# Designing a minibinder for a TetR family regulator

The target is a TetR family transcriptional regulator from Prevotellaceae.

Target sequence: MEQQDLLSSYRKDLKERILVTSMRAFKERGIRSVRMDDIATTLGISKRTIYEIYSNKEELLLDGIMREDKARKLDSQLYAQDKSHTVMDLIFHIYNREMADMASTNPLFFSELSKYSRVVRYLTNKTEKNHKEALDFVKRGIEEGYFVRFFDYNVVLNFISFSSKLMMGERMFQKYDVNHLFTNVAVLFLRGFCTPKGVEFIDSKLMKETPYNK

Starting binder: MISILSFIFQQFFVGGLELLHEAGERNPDLAEDLADVYDSLAYLFFLAFFPSDDDDGLSPRQRRLRRRGERAYRRAIRRLERNHPDYARRRR

This is the structural model for those sequences.
């Protein structure tokens, strides 16, 4: 085994340990309060060693966010590959995963992301890529008989993106309970896409005591 | 692959994140008060989707966090309105 191969494997393993430890700390205490030195101490490595891999905290944070994004997409992909799972099952699986993640995260993590321009740019640019993935999701739902086929879903997904961002920019959260705002928007679009088969699933699984049962 | 529900949430999340970033570049005091609102919303967006009297799929810890988030949200909105009335009013 070449010395260069061992060093590459060691560095890859160390990089992963840094990312896991750092993201855990960021989500527990917020980003600003976690120093690179704290991470090095937790891992039992030198300050110099961590800086040889990540020049600064923003570079580390961005890589950690990208790693977790990749892991979430892989989980969703593996779940979706199981032919016994439908697009409706996928909605529930992803929702439960995301709920658990949010419940275990210090809110400071989310707001402090706004202070890191490269992270904001990454997340903003990712929305265009996510548009394509959402279109793939819709296509599968059409094939499975849950979503109607007569909409131009490029137009519909653009409308969802525009209207959601506009609501935040117009600060609709000052006028309406945010629970009410999100629920009405989500239900409007979900049911609006659905065939009768899709609506039946939504009503039986996601909304047990809704006005739609009256 | 990304579900439609996650797509919708992501648009709200990114919209809020962009709002905070732009505010921080121009008015740090406003950005700080908006950050308190945004911190509160992070829990409410997901936890509000399932209407329930006790069947929302939340653990007792998650329910406590939701109630604290709702209280923090109301305090953050009042603080924003008190400290930045021109911004909060937007359309007089």
């Amino acid at each position: 085994m070449e010395q260069q191969d061992l060093l590459s494997s060691y560095r890859k393993d160390l990089k992963e340990r840094i990312l896991v430890t750092s993201m855990r700390a960021f989500k527990e205490r917020g980003i600003r309060s976690v120093r690179m030195d704290d991470i090095a101490t937790t891992l039992g490595i030198s300050k110099r060693t961590i800086y040889e891999i990540y020049s600064n905290k923003e570079e580390l944070l961005l890589d950690g966010i990208m790693r977790e994004d990749k892991a979430r997409k892989l989980d969703s992909q593996l779940y979706a590959q199981d032919k016994s799972h439908t697009v409706m099952d996928l909605i529930f699986h992803i929702y439960n995963r995301e709920m658990a993640d949010m419940a275990s995260t210090n809110p400071l993590f989310f707001s402090e992301l706004s202070k890191y321009s490269r992270v904001v740019r990454y997340l903003t640019n990712k929305t265009e890529k996510n548009h394509k993935e959402a279109l793939d999701f819709v296509k599968r739902g059409i094939e499975e008989g849950y979503f109607v086929r007569f909409f131009d879903y490029n137009v519909v997904l653009n409308f969802i993106s525009f209207s959601s961002k506009l609501m935040m920019g117009e600060r609709m959260f000052q006028k309406y309970d945010v629970n009410h705002l999100f629920t009405n928007v989500a239900v409007l679009f979900l049911r609006g896409f659905c065939t009768p088969k899709g609506v039946e699933f939504i009503d039986s699984k996601l909304m047990k005591e809704t006005p739609y049962n009256k | 692959m990304i579900s439609i529900l996650s797509f919708i949430f992501q648009q709200f999340f990114v919209g809020g994140l962009e709002l905070l970033h732009e505010a921080g570049e121009r008015n740090p005091d406003l950005a700080e008060d908006l950050a308190d609102v945004y911190d509160s919303l992070a829990y409410l967006f997901f936890l509000a989707f399932f209407p329930s009297d006790d069947d929302d799929g939340l653990s007792p810890r998650q329910r406590r966090l939701r109630r604290r988030g709702e209280r923090a949200y109301r305090r953050a909105i009042r603080r924003l309105e008190r400290n930045h009335p021109d911004y909060a009013r937007r359309r007089r």

Every structure and binding effect described here is computed; none is measured.

## Binder helices 1 and 2

Q: Is the I4V+L17F+F46A variant predicted to strengthen or weaken binding?

A: To weaken it, so the starting binder remains the reference, the best design so far. In helix 1, V4 loses target V138, and F17 trades target S114 and V120 for F110 and L123. In helix 2, A46 gives up the ring's contacts with target Y95, E98 and M102, and a backbone hydrogen bond to Y95. Lost hydrophobic burial may matter, but no swap is tested alone.

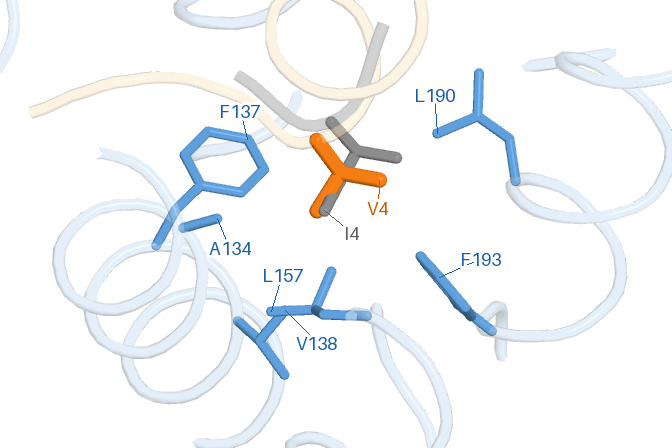
I4V near target F137, V138, L190 and F193, with the old side chain gray, the new one orange and target residues blue. Throughout, dashed lines are the polar contacts of just the one model drawn; some don't hold up in repeat predictions, and the text doesn't count them.

Q: What does F45Y, in helix 2, do to predicted affinity?

A: Nothing meaningful, and the reference stays. Tyrosine keeps the contact with target F182 but loses V178. The added hydroxyl seems tolerated, without benefit.

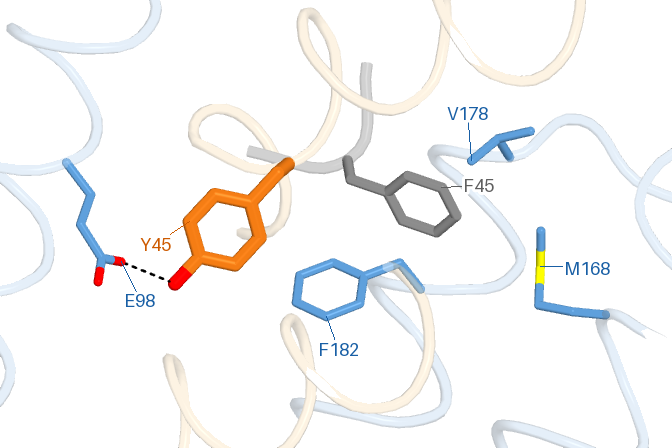
F45Y beside target V178 and F182.

Q: Does A35V, in helix 2, raise, lower or preserve predicted binding?

A: It lowers it, so A35 stays. Alanine only grazes target S111, whereas valine presses against it, and binder Y38 loses target F110. A branched side chain may crowd this small polar residue and disturb nearby packing.

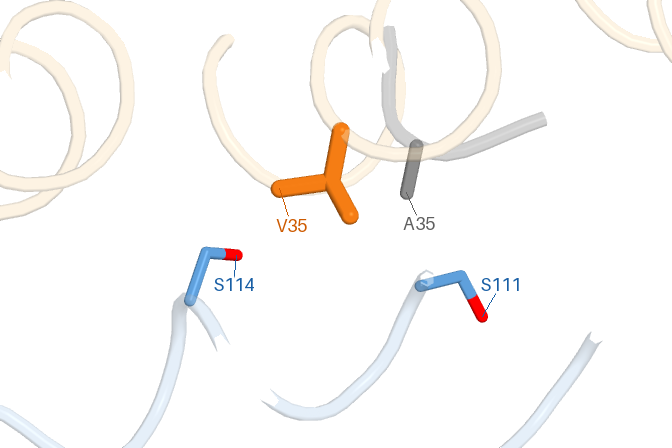
A35V beside target S111 and S114.

Q: Going by the prediction, would you keep or drop F7T, in helix 1?

A: Either way; predicted binding hardly shifts, and the reference retains F7. The ring lies against target N130, H131, A134, L157 and I160, while threonine just brushes A134 and S161. The contacts do not explain why so large a loss is tolerated.

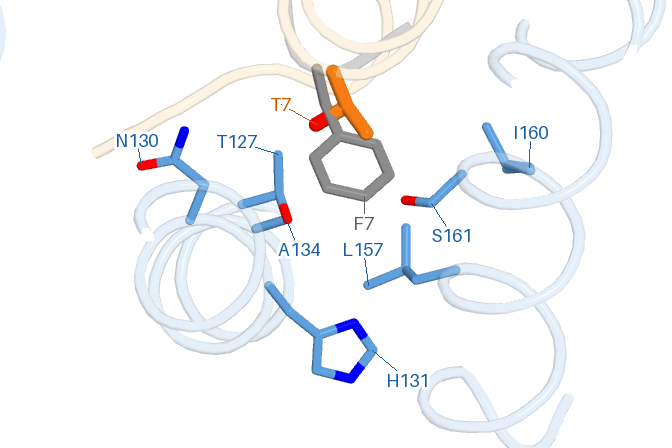
F7T among target N130, H131, A134, L157 and I160.

## Binder helices 2 and 3

Q: Is Y43I, in helix 2, expected to strengthen or weaken binding?

A: To strengthen it, and this variant becomes the reference. Tyrosine touches target M102 and P107 and hydrogen bonds to the T105 backbone; isoleucine makes no lasting contact. Elsewhere, binder E18 gains a salt bridge to target K165, and binder L19 reaches target M168. Removing the bulky ring may let the helices settle better.

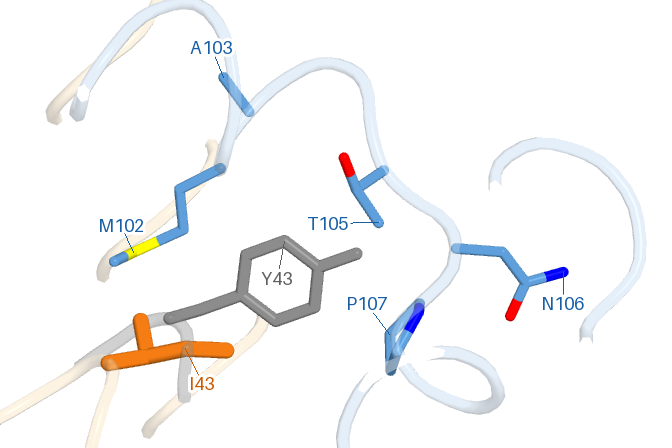
Y43I near target M102, T105 and P107.

Q: What does Y38F+I43Y+R61E do to predicted affinity?

A: It lowers it, leaving the reference unchanged. In helix 2, F38 moves from target M168 and F173 to F110 and S111, and the restored Y43 touches target P107. In helix 3, E61 loses the arginine's contacts with target A100 and A103. The salt bridge from binder E18 also disappears. Undoing Y43I plausibly contributes, though the other swaps may too.

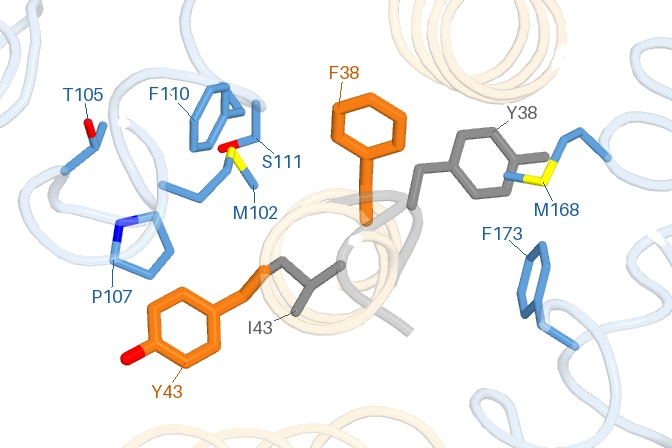
Y38F and I43Y with target P107, F110, S111, M168 and F173.

Q: Does L41M+L47F+S52E raise, lower or preserve modelled binding?

A: It raises it, and all three swaps enter the reference. In helix 2, M41 keeps target M168, F173 and V178 but loses F182. Neither F47, in the same helix, nor E52, in the following loop, holds a steady contact. The binder shifts, bringing its I4 against target V138 and L190. Flexible methionine may suit this hydrophobic patch, but no single swap can take the credit.

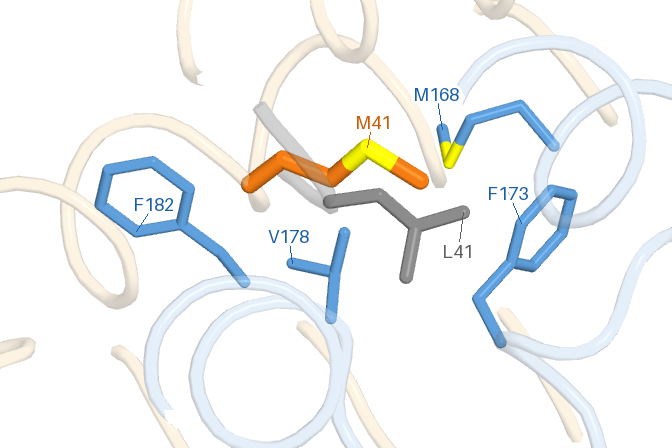
L41M among target M168, F173, V178 and F182.

Q: On predicted binding, would you keep or drop I77M, in helix 3?

A: Drop it; predicted binding suffers. Both side chains touch target F173 and Q174, so local contacts offer no explanation. Far away, binder I4 loses target V138 and L190, which may reflect a change in how the binder sits.

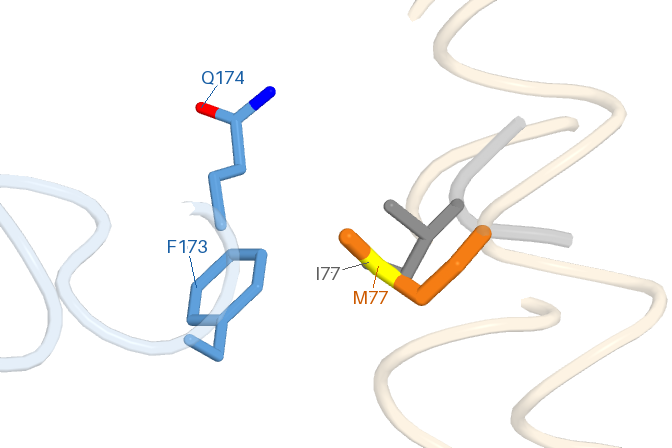
I77M beside target F173 and Q174.

## The binder's loops and helical faces

Q: Is S3F+F50P+A88R predicted to strengthen or weaken binding?

A: To weaken it greatly, so the reference stands. Just before helix 1, F3 keeps target F137 but loses I91. In the loop after helix 2, P50 loses a faint contact with target T210. In helix 4, R88 lacks the alanine's backbone hydrogen bond to target Q174. Binder S6 also loses its hydrogen bond to target E98. Added bulk or proline's rigidity could be responsible.

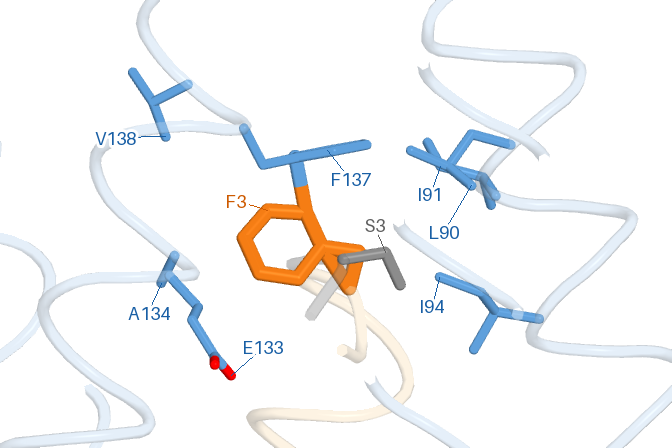
S3F near target I91, I94 and F137.

Q: What does L5M+F7V+D39E do to computed affinity?

A: It lowers it sharply, and none of the swaps is kept. In helix 1, M5 retains target I91 but loses Y95 and F182, while V7 gives up most of the ring's contacts. In helix 2, E39 loses target L108 and the hydrogen bond to S111, perhaps because glutamate is too long. Since F7T is tolerated, losing that ring alone seems an insufficient explanation.

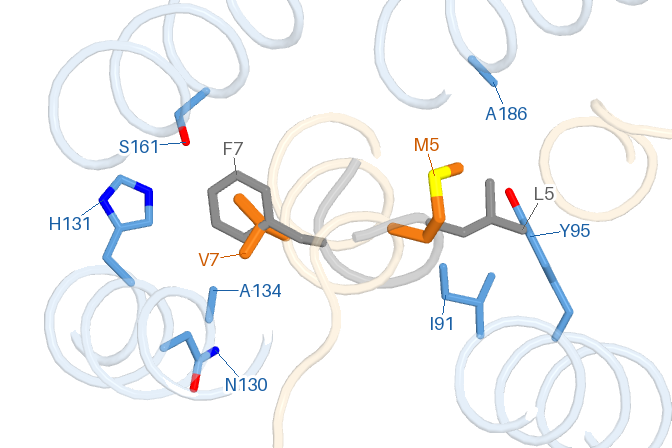
F7V and L5M near target I91, Y95, N130, A134 and S161.

Q: Does F46H+P51N+A88V raise, lower or preserve predicted binding?

A: It lowers it, so the reference carries on. In helix 2, H46 keeps target A103 but loses M99. The loop residue N51 skims target E209, and V88 in helix 4 touches target Q174 without the earlier backbone hydrogen bond. Polar histidine may suit a methionine surface less well than phenylalanine does, though its effect is not isolated.

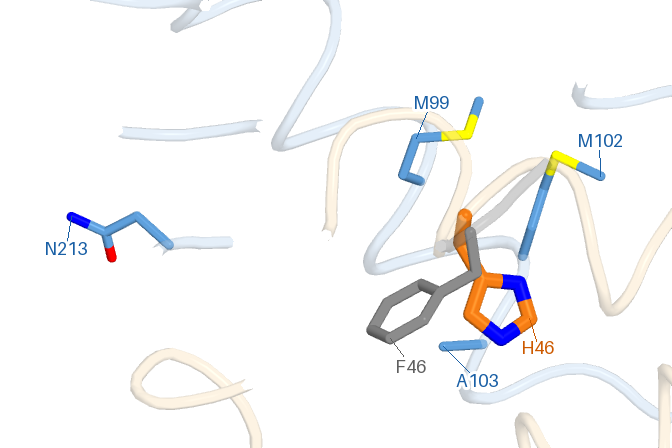
F46H near target M99, M102 and A103.

Q: Judging by the model, would you keep or drop G15Q+L44S+F50L?

A: Drop it; modelled binding suffers. In helix 1, Q15 makes fuller contact with target K165 and M168 than glycine does. In helix 2, leucine covers target D177, V178 and N179, whereas S44 only brushes N179. The loop residue L50 trades a light touch on target T210 for one on Y95. Uncovering V178 or crowding at binder position 15 could each contribute.

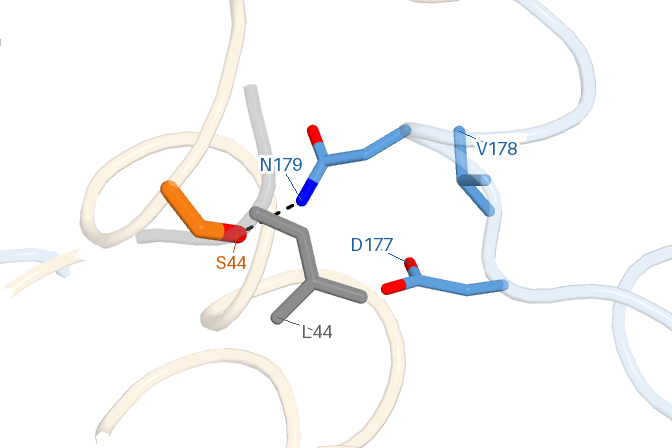
L44S beside target D177, V178 and N179.

Q: Is L17H+A48L+E81T expected to strengthen or weaken binding?

A: To weaken it greatly, and the reference is retained. In helix 1, H17 loses target L113 and V120 and scarcely meets S114. The loop residue L48 exchanges contact with target F182 for a backbone hydrogen bond to T183. In helix 3, T81 loses the hydrogen bond to target Q174. The whole binder also shifts. A polar ring on a hydrophobic patch is one plausible cause among several.

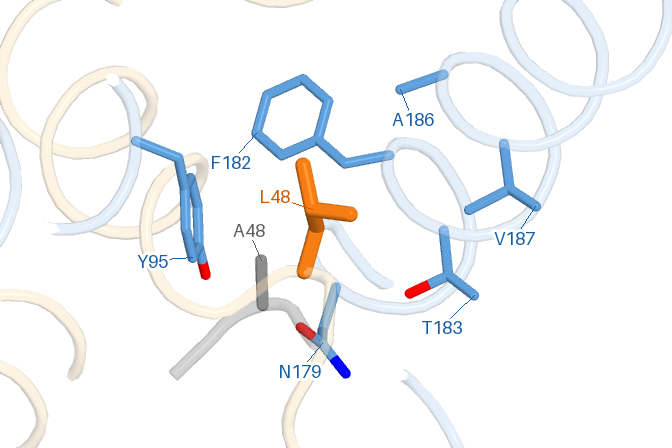
A48L near target F182, T183 and A186.

Q: What does A42V, in helix 2, do to predicted affinity?

A: It raises it, making this variant the reference. Alanine only grazes target M102, while valine rests against target F110. Binder F13 also gains target L113. The extra methyl groups probably fill space beside an aromatic ring, a better partner for them than the serine facing binder position 35.

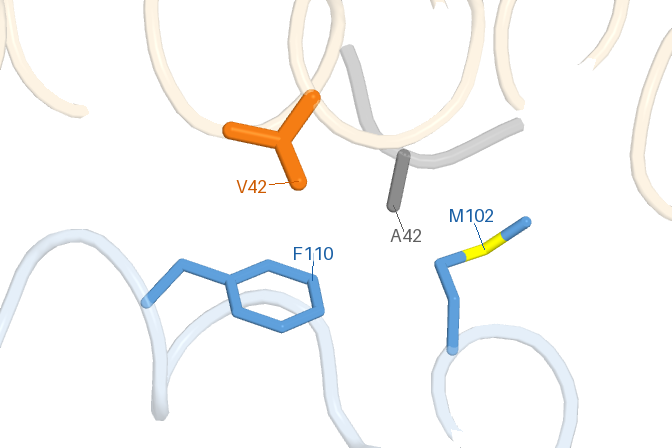
A42V beside target M102 and F110.

Q: Does D56I, in the loop between helices 2 and 3, raise, lower or preserve predicted binding?

A: It preserves it, and the reference keeps D56. Aspartate lies against target T210, which isoleucine hardly reaches. This contact appears to matter little.

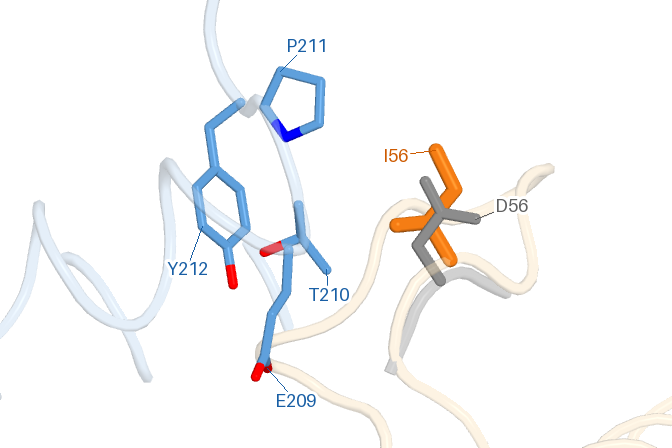
D56I near target E209, T210 and P211.

## The whole interface

The best design carries L41M+A42V+Y43I+L47F+S52E and is predicted to bind far better than the starting binder, with a confidently modelled interface.

Final binder: MISILSFIFQQFFVGGLELLHEAGERNPDLAEDLADVYDSMVILFFFAFFPEDDDDGLSPRQRRLRRRGERAYRRAIRRLERNHPDYARRRR

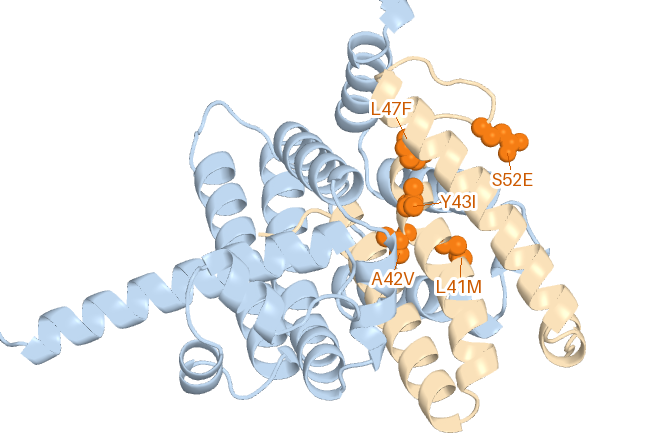
The final complex, with the target pale blue, the binder pale orange and the changed side chains as orange spheres.

The predictions favor a largely hydrophobic face built from binder helices 1 and 2. In helix 1, I4 meets target F137, V138 and F193, L5 meets target Y95, and L17 meets target L113. In helix 2, M41 and L44 cover the patch around target V178, and F46 lies against target Y95, M99 and M102. Hydrogen bonds join binder S6 to target E98 and binder D39 to target S111. These positions are changed only in combination, if at all, so their individual importance is uncertain.

Single swaps give the clearest guidance. The predictions favor valine over alanine at binder position 42, against target F110, and isoleucine over tyrosine at 43, which touches target M102 and P107 in the final model. Binder positions 7, 45 and 56 tolerate the single swaps tried.

The predictions argue against valine in place of binder A35 and methionine in place of I77. More tentatively, they discourage small or polar replacements for binder L17, L44 and F46.